The target is Tat pathway signal sequence, from leotiomyceta.

Target sequence: MLSAPAQSAVEYKPIVYSSGFGIEKSPFQGPPSDENNELWSDLYNFGITRLSTDEARPLENKTLPLPDQEGGYIVQLSVFHQLHCLNLVRRGLYGEVDFSNIDDLLGIEHLDHCIDTIRQGIMCHSDVTPLTFARQDKTGPMKAVAEVVHSCRNFERVQLWALKRRVKENFDRMAVVDNDPLGWGSYQYVP

Starting minibinder: HRVMTYEDLQQRLARLYDKLMRRLEDAEANGGSIDDELELLREYYREKQDLRERYREEQREAQ

The two are predicted to dock like this:
């Protein structure tokens, strides 16, 4: 089993999903507004997470060291990247797609990437919660009920773990750290 | 007095984060539970939402 630095924050709890319709609509729904954009951002926008050298050493994949006085190594937890991607897809759904700039965050190529990243995340975790069936009217058809108990990771614990390790200040993204403890300062991804 | 600027908002938000970190440190030093820390996190989110709403209200009133 692969170990991750944030594994210690993983604890499961029962959560009942809401339907997302009528009185069960959440503040995360609706056309993009300042208010709901801020709520979405608060789910994932912790910026960059700092790992200690000991936390970074066993990583399956190398990453770059931070060039500040505290040091350490830079990561982002996958769940926050996935939520970021989902928020961008949401904004695109409401018509905020920019077809003229394919490299923009709301450009079609980046939104396409976001959809695929979410697909991979869903498949990777493979939620096996059995959705049950019920009738909404005594003479009506059987319909799936998604408002059932799921066994979920306690997301707030994951958020707390990342917030404690947040890199507070901007850093020079062009800086090269050539004396980091793991020797990863010149790491380049080669496909 | 003057209306809060976007830069003022960002500085105040940063101070709320620093407040959270200090409260978490205090809770750990005093034997606080994970549930205590999660409540501090929820308070932080509420404080951020309140501050952002106040900023938006000031912007509307300055129109």
């Amino acid at each position: 089993m692969l170990s991750a630095p944030a594994q210690s924050a993983v604890e499961y709890k029962p959560i009942v999903y809401s339907s997302g319709f009528g009185i069960e609509k959440s503040p995360f729904q609706g056309p993009p507004s300042d208010e709901n954009n801020e709520l979405w951002s608060d789910l994932y926008n912790f910026g960059i997470t700092r790992l200690s050298t000991d936390e970074a050493r066993p990583l399956e994949n190398k990453t770059l060291p931070l060039p500040d006085q505290e040091g350490g190594y830079i990561v982002q937890l996958s769940v926050f990247h996935q939520l970021h991607c989902l928020n961008l897809v949401r904004r695109g759904l409401y018509g905020e797609v920019d077809f003229s700039n394919i490299d923009d965050l709301l450009g079609i190529e980046h939104l396409d990437h976001c959809i695929d990243t979410i697909r991979q995340g869903i498949m990777c975790h493979s939620d096996v919660t059995p959705l049950t069936f019920a009738r909404q009217d005594k003479t009506g058809p059987m319909k799936a009920v998604a408002e059932v108990v799921h066994s979920c990771r306690n997301f707030e614990r994951v958020q707390l773990w990342a917030l404690k390790r947040r890199v507070k200040e901007n850093f020079d993204r062009m800086a090269v750290v050539d004396n980091d403890p793991l020797g990863w300062g010149s790491y380049q991804y080669v496909p | 007095h003057r209306v809060m600027t976007y830069e003022d908002l960002q500085q105040r938000l940063a101070r709320l984060y620093d407040k959270l970190m200090r409260r978490l440190e205090d809770a750990e030093a005093n034997g606080g539970s994970i549930d205590d820390e999660l409540e501090l996190l929820r308070e932080y989110y509420r404080e951020k939402q309140d501050l952002r709403e106040r900023y938006r209200e000031e912007q509307r009133e300055a129109q």

All structures and changes in binding described here come from computation, not from experiment.

## Step 1: L41Y+R52V

On binder helix 2, L41 rests against target E156 and L160, while R52 touches target E38 and forms a salt bridge with target D42. What does L41Y+R52V do?

Prediction: Affinity is predicted to be lower, so the starting design remains the parent, the best design so far. Y41 adds contact with target L163 and a hydrogen bond to target Q159, but binder Y45 loses its hold on Q159. V52 cannot pair with target D42. Either mutation could be responsible.

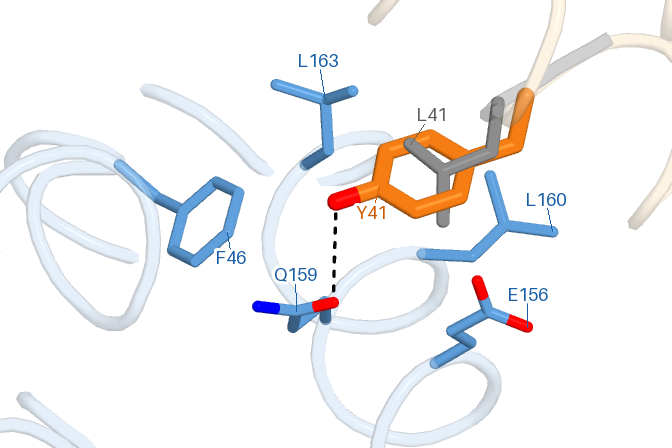
L41Y near target E156, Q159, L160 and L163, with the old side chain gray, the new one orange and target residues blue. Only one of the repeated predictions is pictured each time, with dashes for its possible hydrogen bonds; the text goes by what most predictions agree on, which may be fewer bonds.

## Step 2: Y17R+R52K

Y17, on binder helix 1, lies against target L163, R166 and K168 and hydrogen-bonds to the L163 backbone. R52 pairs with target D42. How does Y17R+R52K fare?

Prediction: It ranks far worse and is dropped. No reliable bound structure emerges, so there are no new contacts to read. Arginine may be repelled by target R166 and K168, though the shorter lysine at 52 could also contribute.

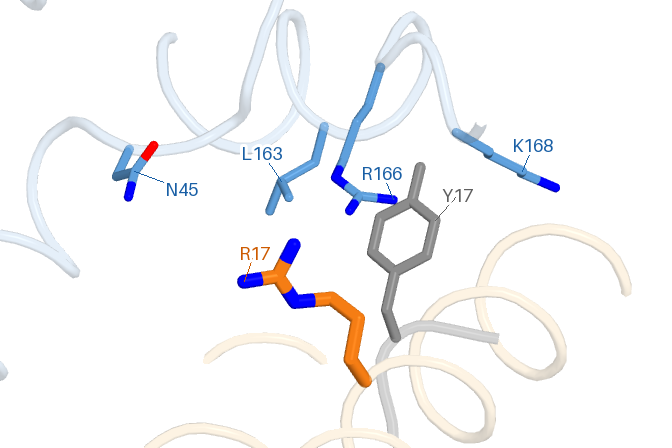
Y17R with target N45, L163, R166 and K168.

## Step 3: L40H

L40, on binder helix 2, has no lasting contact with the target. Does L40H matter?

Prediction: The mutation is predicted to be deleterious, and L40 stays. H40 makes no lasting contact either, so the interface offers no explanation. Leucine may support the binder's own fold better.

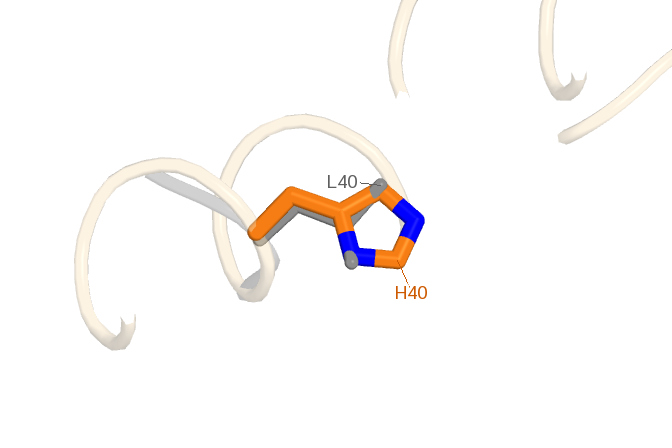
L40H, with no target residue near enough to draw.

## Step 4: R56E

R56, late in binder helix 2, touches target E35 and forms a salt bridge with target E38. What follows from R56E?

Prediction: Predicted binding is much weaker, and the parent stands. The bridge is gone, and E56 puts a negative charge beside target E35. Distant contacts also slip, including the hydrogen bond from binder Y17. Repulsion from this acidic target helix probably disturbs the whole fit.

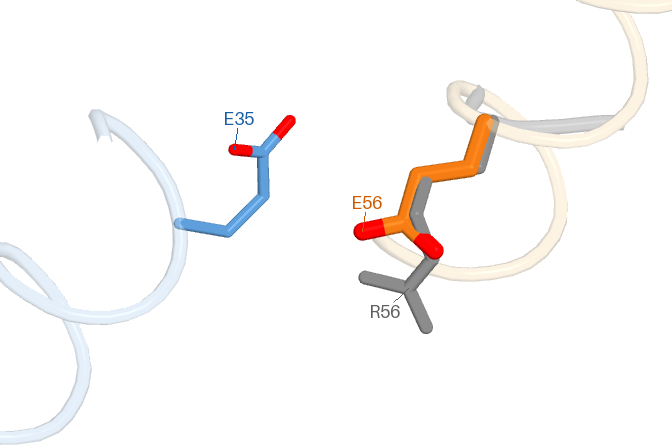
R56E beside target E35, with the old binder overlaid on the new pose.

## Step 5: Y45F

Y45, midway along binder helix 2, contacts target D42 and Q159 and hydrogen-bonds to the latter. What is the effect of Y45F, which removes its hydroxyl?

Prediction: Predicted affinity is higher, and this design becomes the parent. F45 loses the hydrogen bond but still touches both residues and now meets target F46. Binder L38 also reaches target L160. Nonpolar contact seems to be worth more here than the hydroxyl, which is costly to strip of water.

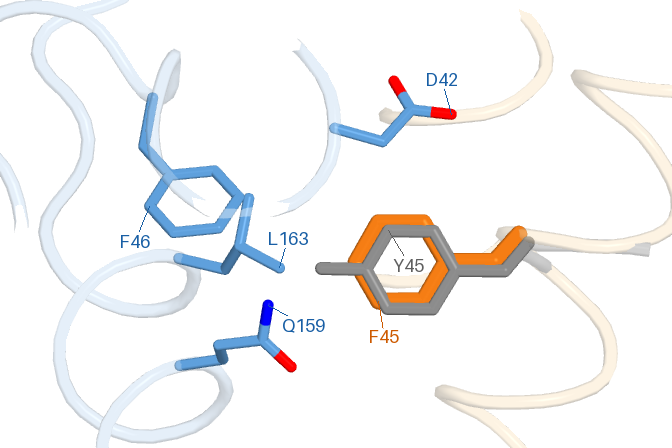
Y45F among target D42, F46, Q159 and L163.

## Step 6: L38F+F45K

On binder helix 2, L38 sits against target E156, R157 and L160, and F45 against target D42, F46 and Q159. How does L38F+F45K compare?

Prediction: It underperforms in silico by a wide margin and is discarded. F38 keeps the same neighbors, whereas K45 hydrogen-bonds to target Q159 and gives up the ring's contacts. Losing that nonpolar surface is the likelier cause, although the bulk of F38 cannot be ruled out.

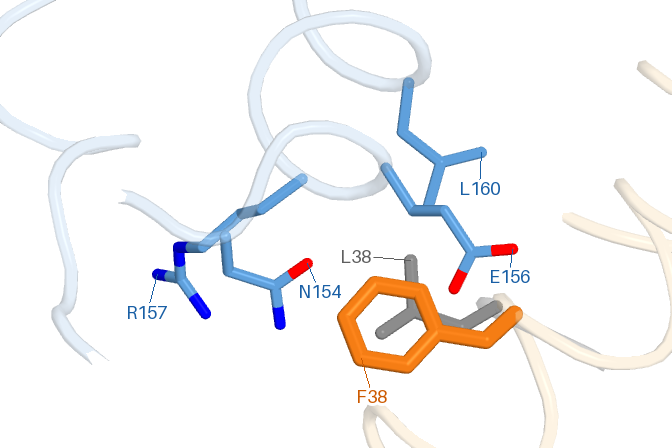
L38F with target N154, E156, R157 and L160.

## Step 7: Y17F+D18V

In the parent's helix 1, Y17 hydrogen-bonds to the backbone of target L163, and D18 forms a salt bridge with target K168. What happens with Y17F+D18V?

Prediction: The pair is predicted to be neutral, and the parent is kept. F17 stays against target L163 and R166 without the hydrogen bond, and V18 has no stable partner. Neither polar link appears essential, perhaps because water competes for both.

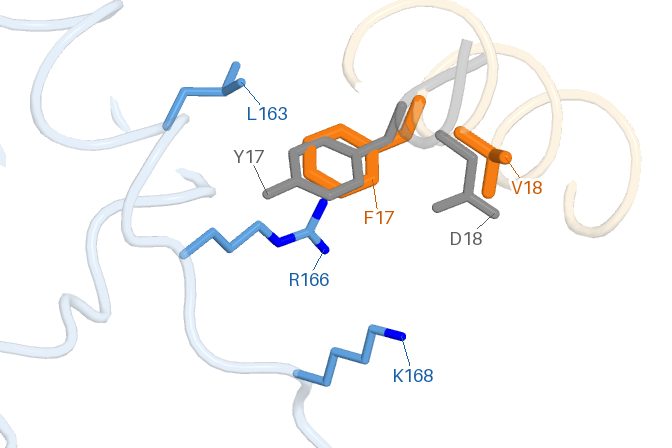
Y17F+D18V near target L163, R166 and K168.

## Step 8: A14D+L41Q

A14, on binder helix 1, makes no consistent target contact, while L41 leans on target E156 and L160. Where does A14D+L41Q rank?

Prediction: It ranks better, and both mutations join Y45F in the new parent. Q41 hydrogen-bonds to the backbone of target E156 and L160 and lies against L160 and L163. Binder F45 trades target Q159 for L163. D14 only grazes target R166 and K168, though its charge complements theirs. The new bonds from Q41 are a plausible source of the gain, but neither mutation is tested alone.

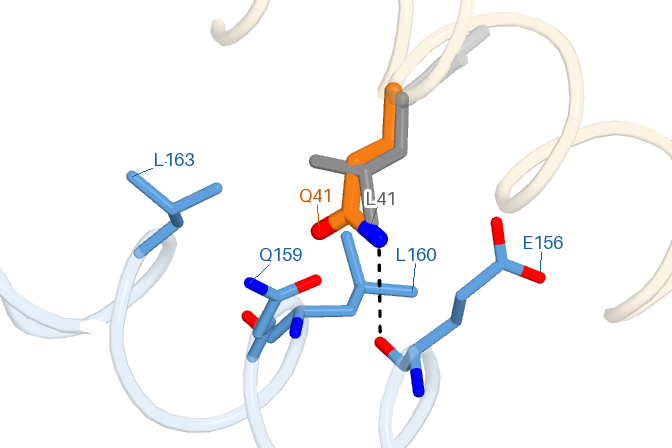
L41Q with target E156, Q159, L160 and L163.

## Step 9: M21L+F45R

M21, on binder helix 1, now touches target K164, and F45 nestles against target D42, F46 and L163. What does M21L+F45R change?

Prediction: Predicted binding is weaker, so neither is retained. L21 only brushes target L163 and K164. R45 gains a salt bridge with target E156 but loses the ring's contacts. Together with step 6, this suggests that position 45 prefers a ring to a positive charge, though a second mutation clouds both results.

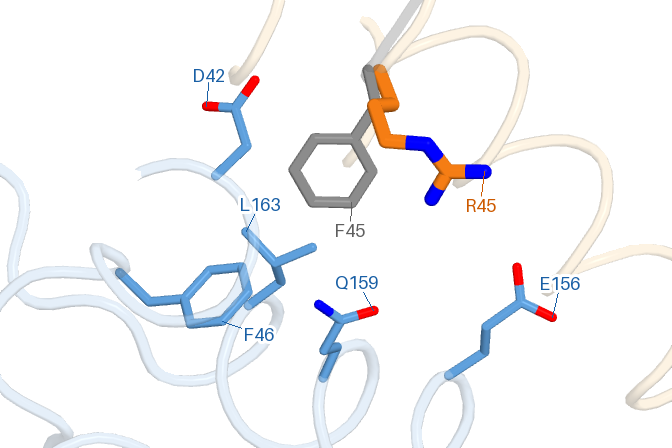
F45R amid target D42, F46, E156, Q159 and L163.

## Step 10: K48L

K48, on binder helix 2, forms a salt bridge with target D42. How does the design respond to K48L?

Prediction: It ranks about the same, and K48 is kept. L48 makes only glancing contact with target D42. The bridge seems dispensable, possibly because binder R52 also pairs with that aspartate.

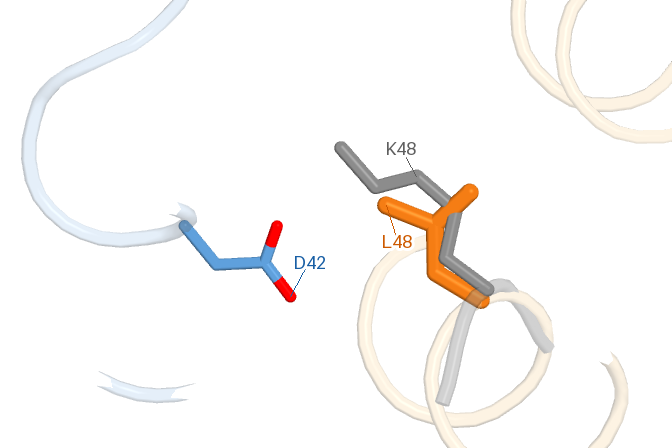
K48L beside target D42.

## Step 11: L20F

L20, on binder helix 1, just reaches target L163. What comes of the larger side chain in L20F?

Prediction: Predicted affinity is essentially unchanged, as is the parent. F20 makes fuller contact with target L163, and binder Q41 gains a hydrogen bond to target Q159, but binder Y44 loses touch with L163. One ring may simply replace another.

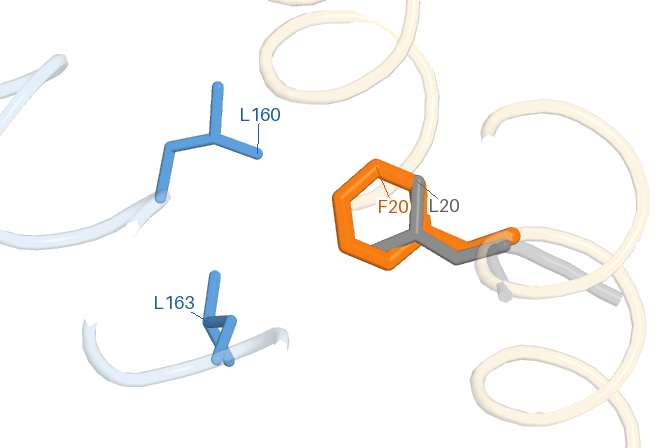
L20F near target L160 and L163.

## Step 12: E37Q

E37, on binder helix 2, touches target L160 and forms a salt bridge with target K164. What does removing its charge with E37Q do?

Prediction: The mutation is predicted to be neutral and is not adopted. Q37 loses the L160 contact but hydrogen-bonds to target K164. A neutral partner may be enough while binder E28 still offers that lysine a negative charge.

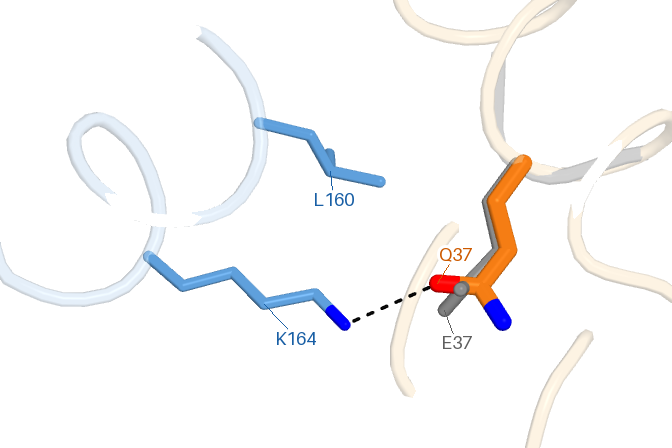
E37Q with target L160 and K164.

## Step 13: E28K+K48H

E28, on binder helix 1, pairs with target K164, and K48 pairs with target D42. How does E28K+K48H perform?

Prediction: It underperforms the parent in silico and is set aside. Neither new side chain holds a target contact. Since K48L gives up the D42 bridge at no evident cost, suspicion falls on E28K, which turns a partner of target K164 into a like charge. A separate cost from histidine remains possible.

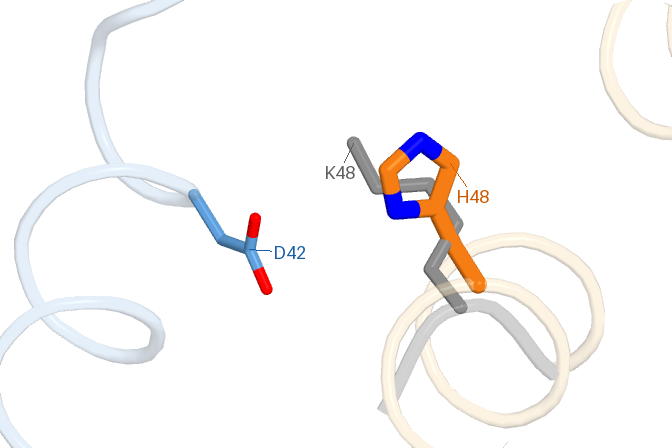
K48H beside target D42.

## Step 14: Q10D

Q10, early in binder helix 1, has no regular target partner. What is the result of Q10D?

Prediction: Predicted binding is about as strong as before, and the parent carries on. D10 does form a salt bridge with target K168. It may add little because binder D18 already serves that lysine in the parent.

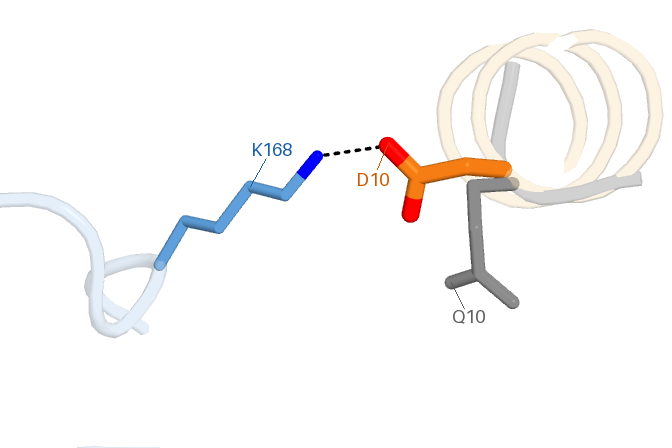
Q10D beside target K168.

## Step 15: Y17F+L20F

Binder Y17 contacts target L163 and R166 and hydrogen-bonds to the L163 backbone, while L20 skims L163. How does Y17F+L20F rank?

Prediction: It ranks level with the parent and is not taken forward. F17 retains only target R166, and F20 settles against target L163. Binder Q41 swaps its bond to the target L160 backbone for one to Q159, while binder L38 and Y44 lose contact with L160 and L163, respectively. Gains and losses appear to balance.

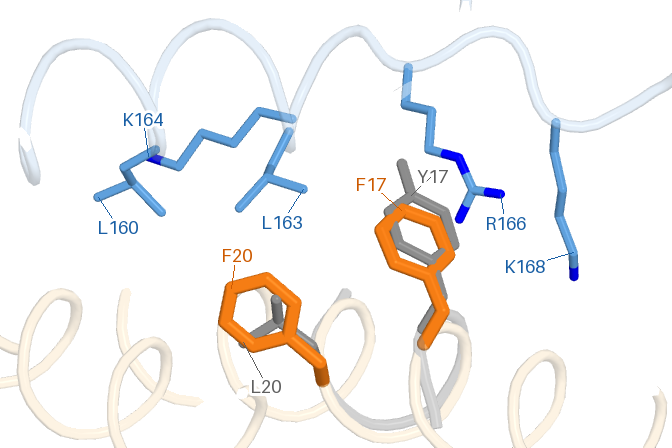
Y17F+L20F with target L160, L163, K164, R166 and K168.

## What the predictions favor

The best design is A14D+L41Q+Y45F, from step 8, which ranks better than the start.

Final sequence: HRVMTYEDLQQRLDRLYDKLMRRLEDAEANGGSIDDELELQREYFREKQDLRERYREEQREAQ

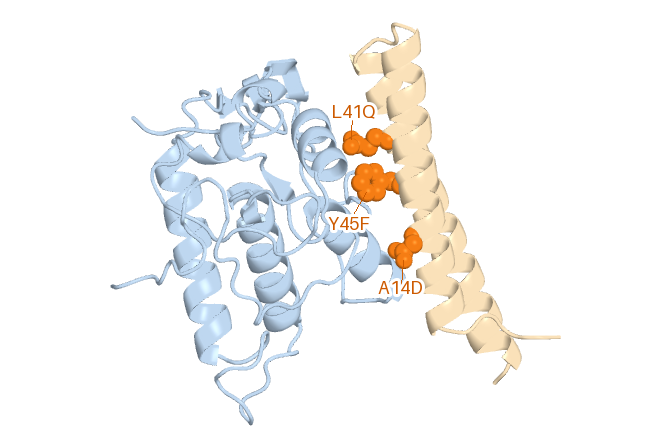
The final complex, with the target pale blue, the binder pale orange and side chains that differ from the start as orange spheres.

The predictions favor a nonpolar center with complementary charges on either side. Binder L24 and L38 cover target L160, Y44 covers target L163, and phenylalanine at 45 meets target F46 and L163. Glutamine at 41, introduced together with D14, adds hydrogen bonds to the target backbone. At 17, an aromatic ring appears sufficient, with or without its hydroxyl.

The acidic target patch of E35, E38 and D42 calls for positive charge, most clearly arginine at 56 and probably at 52. Target K164 suits an acid at 28 and either glutamate or glutamine at 37. The salt bridges from binder 18 and 48 seem optional, and an acid at 10 or a ring at 20 brings no predicted gain.

The predictions argue against an acid at 56 and against histidine at 40, even though that position makes no lasting target contact. Positive charges at 17, 28 and 45 also look best avoided, although each is tested only alongside another mutation.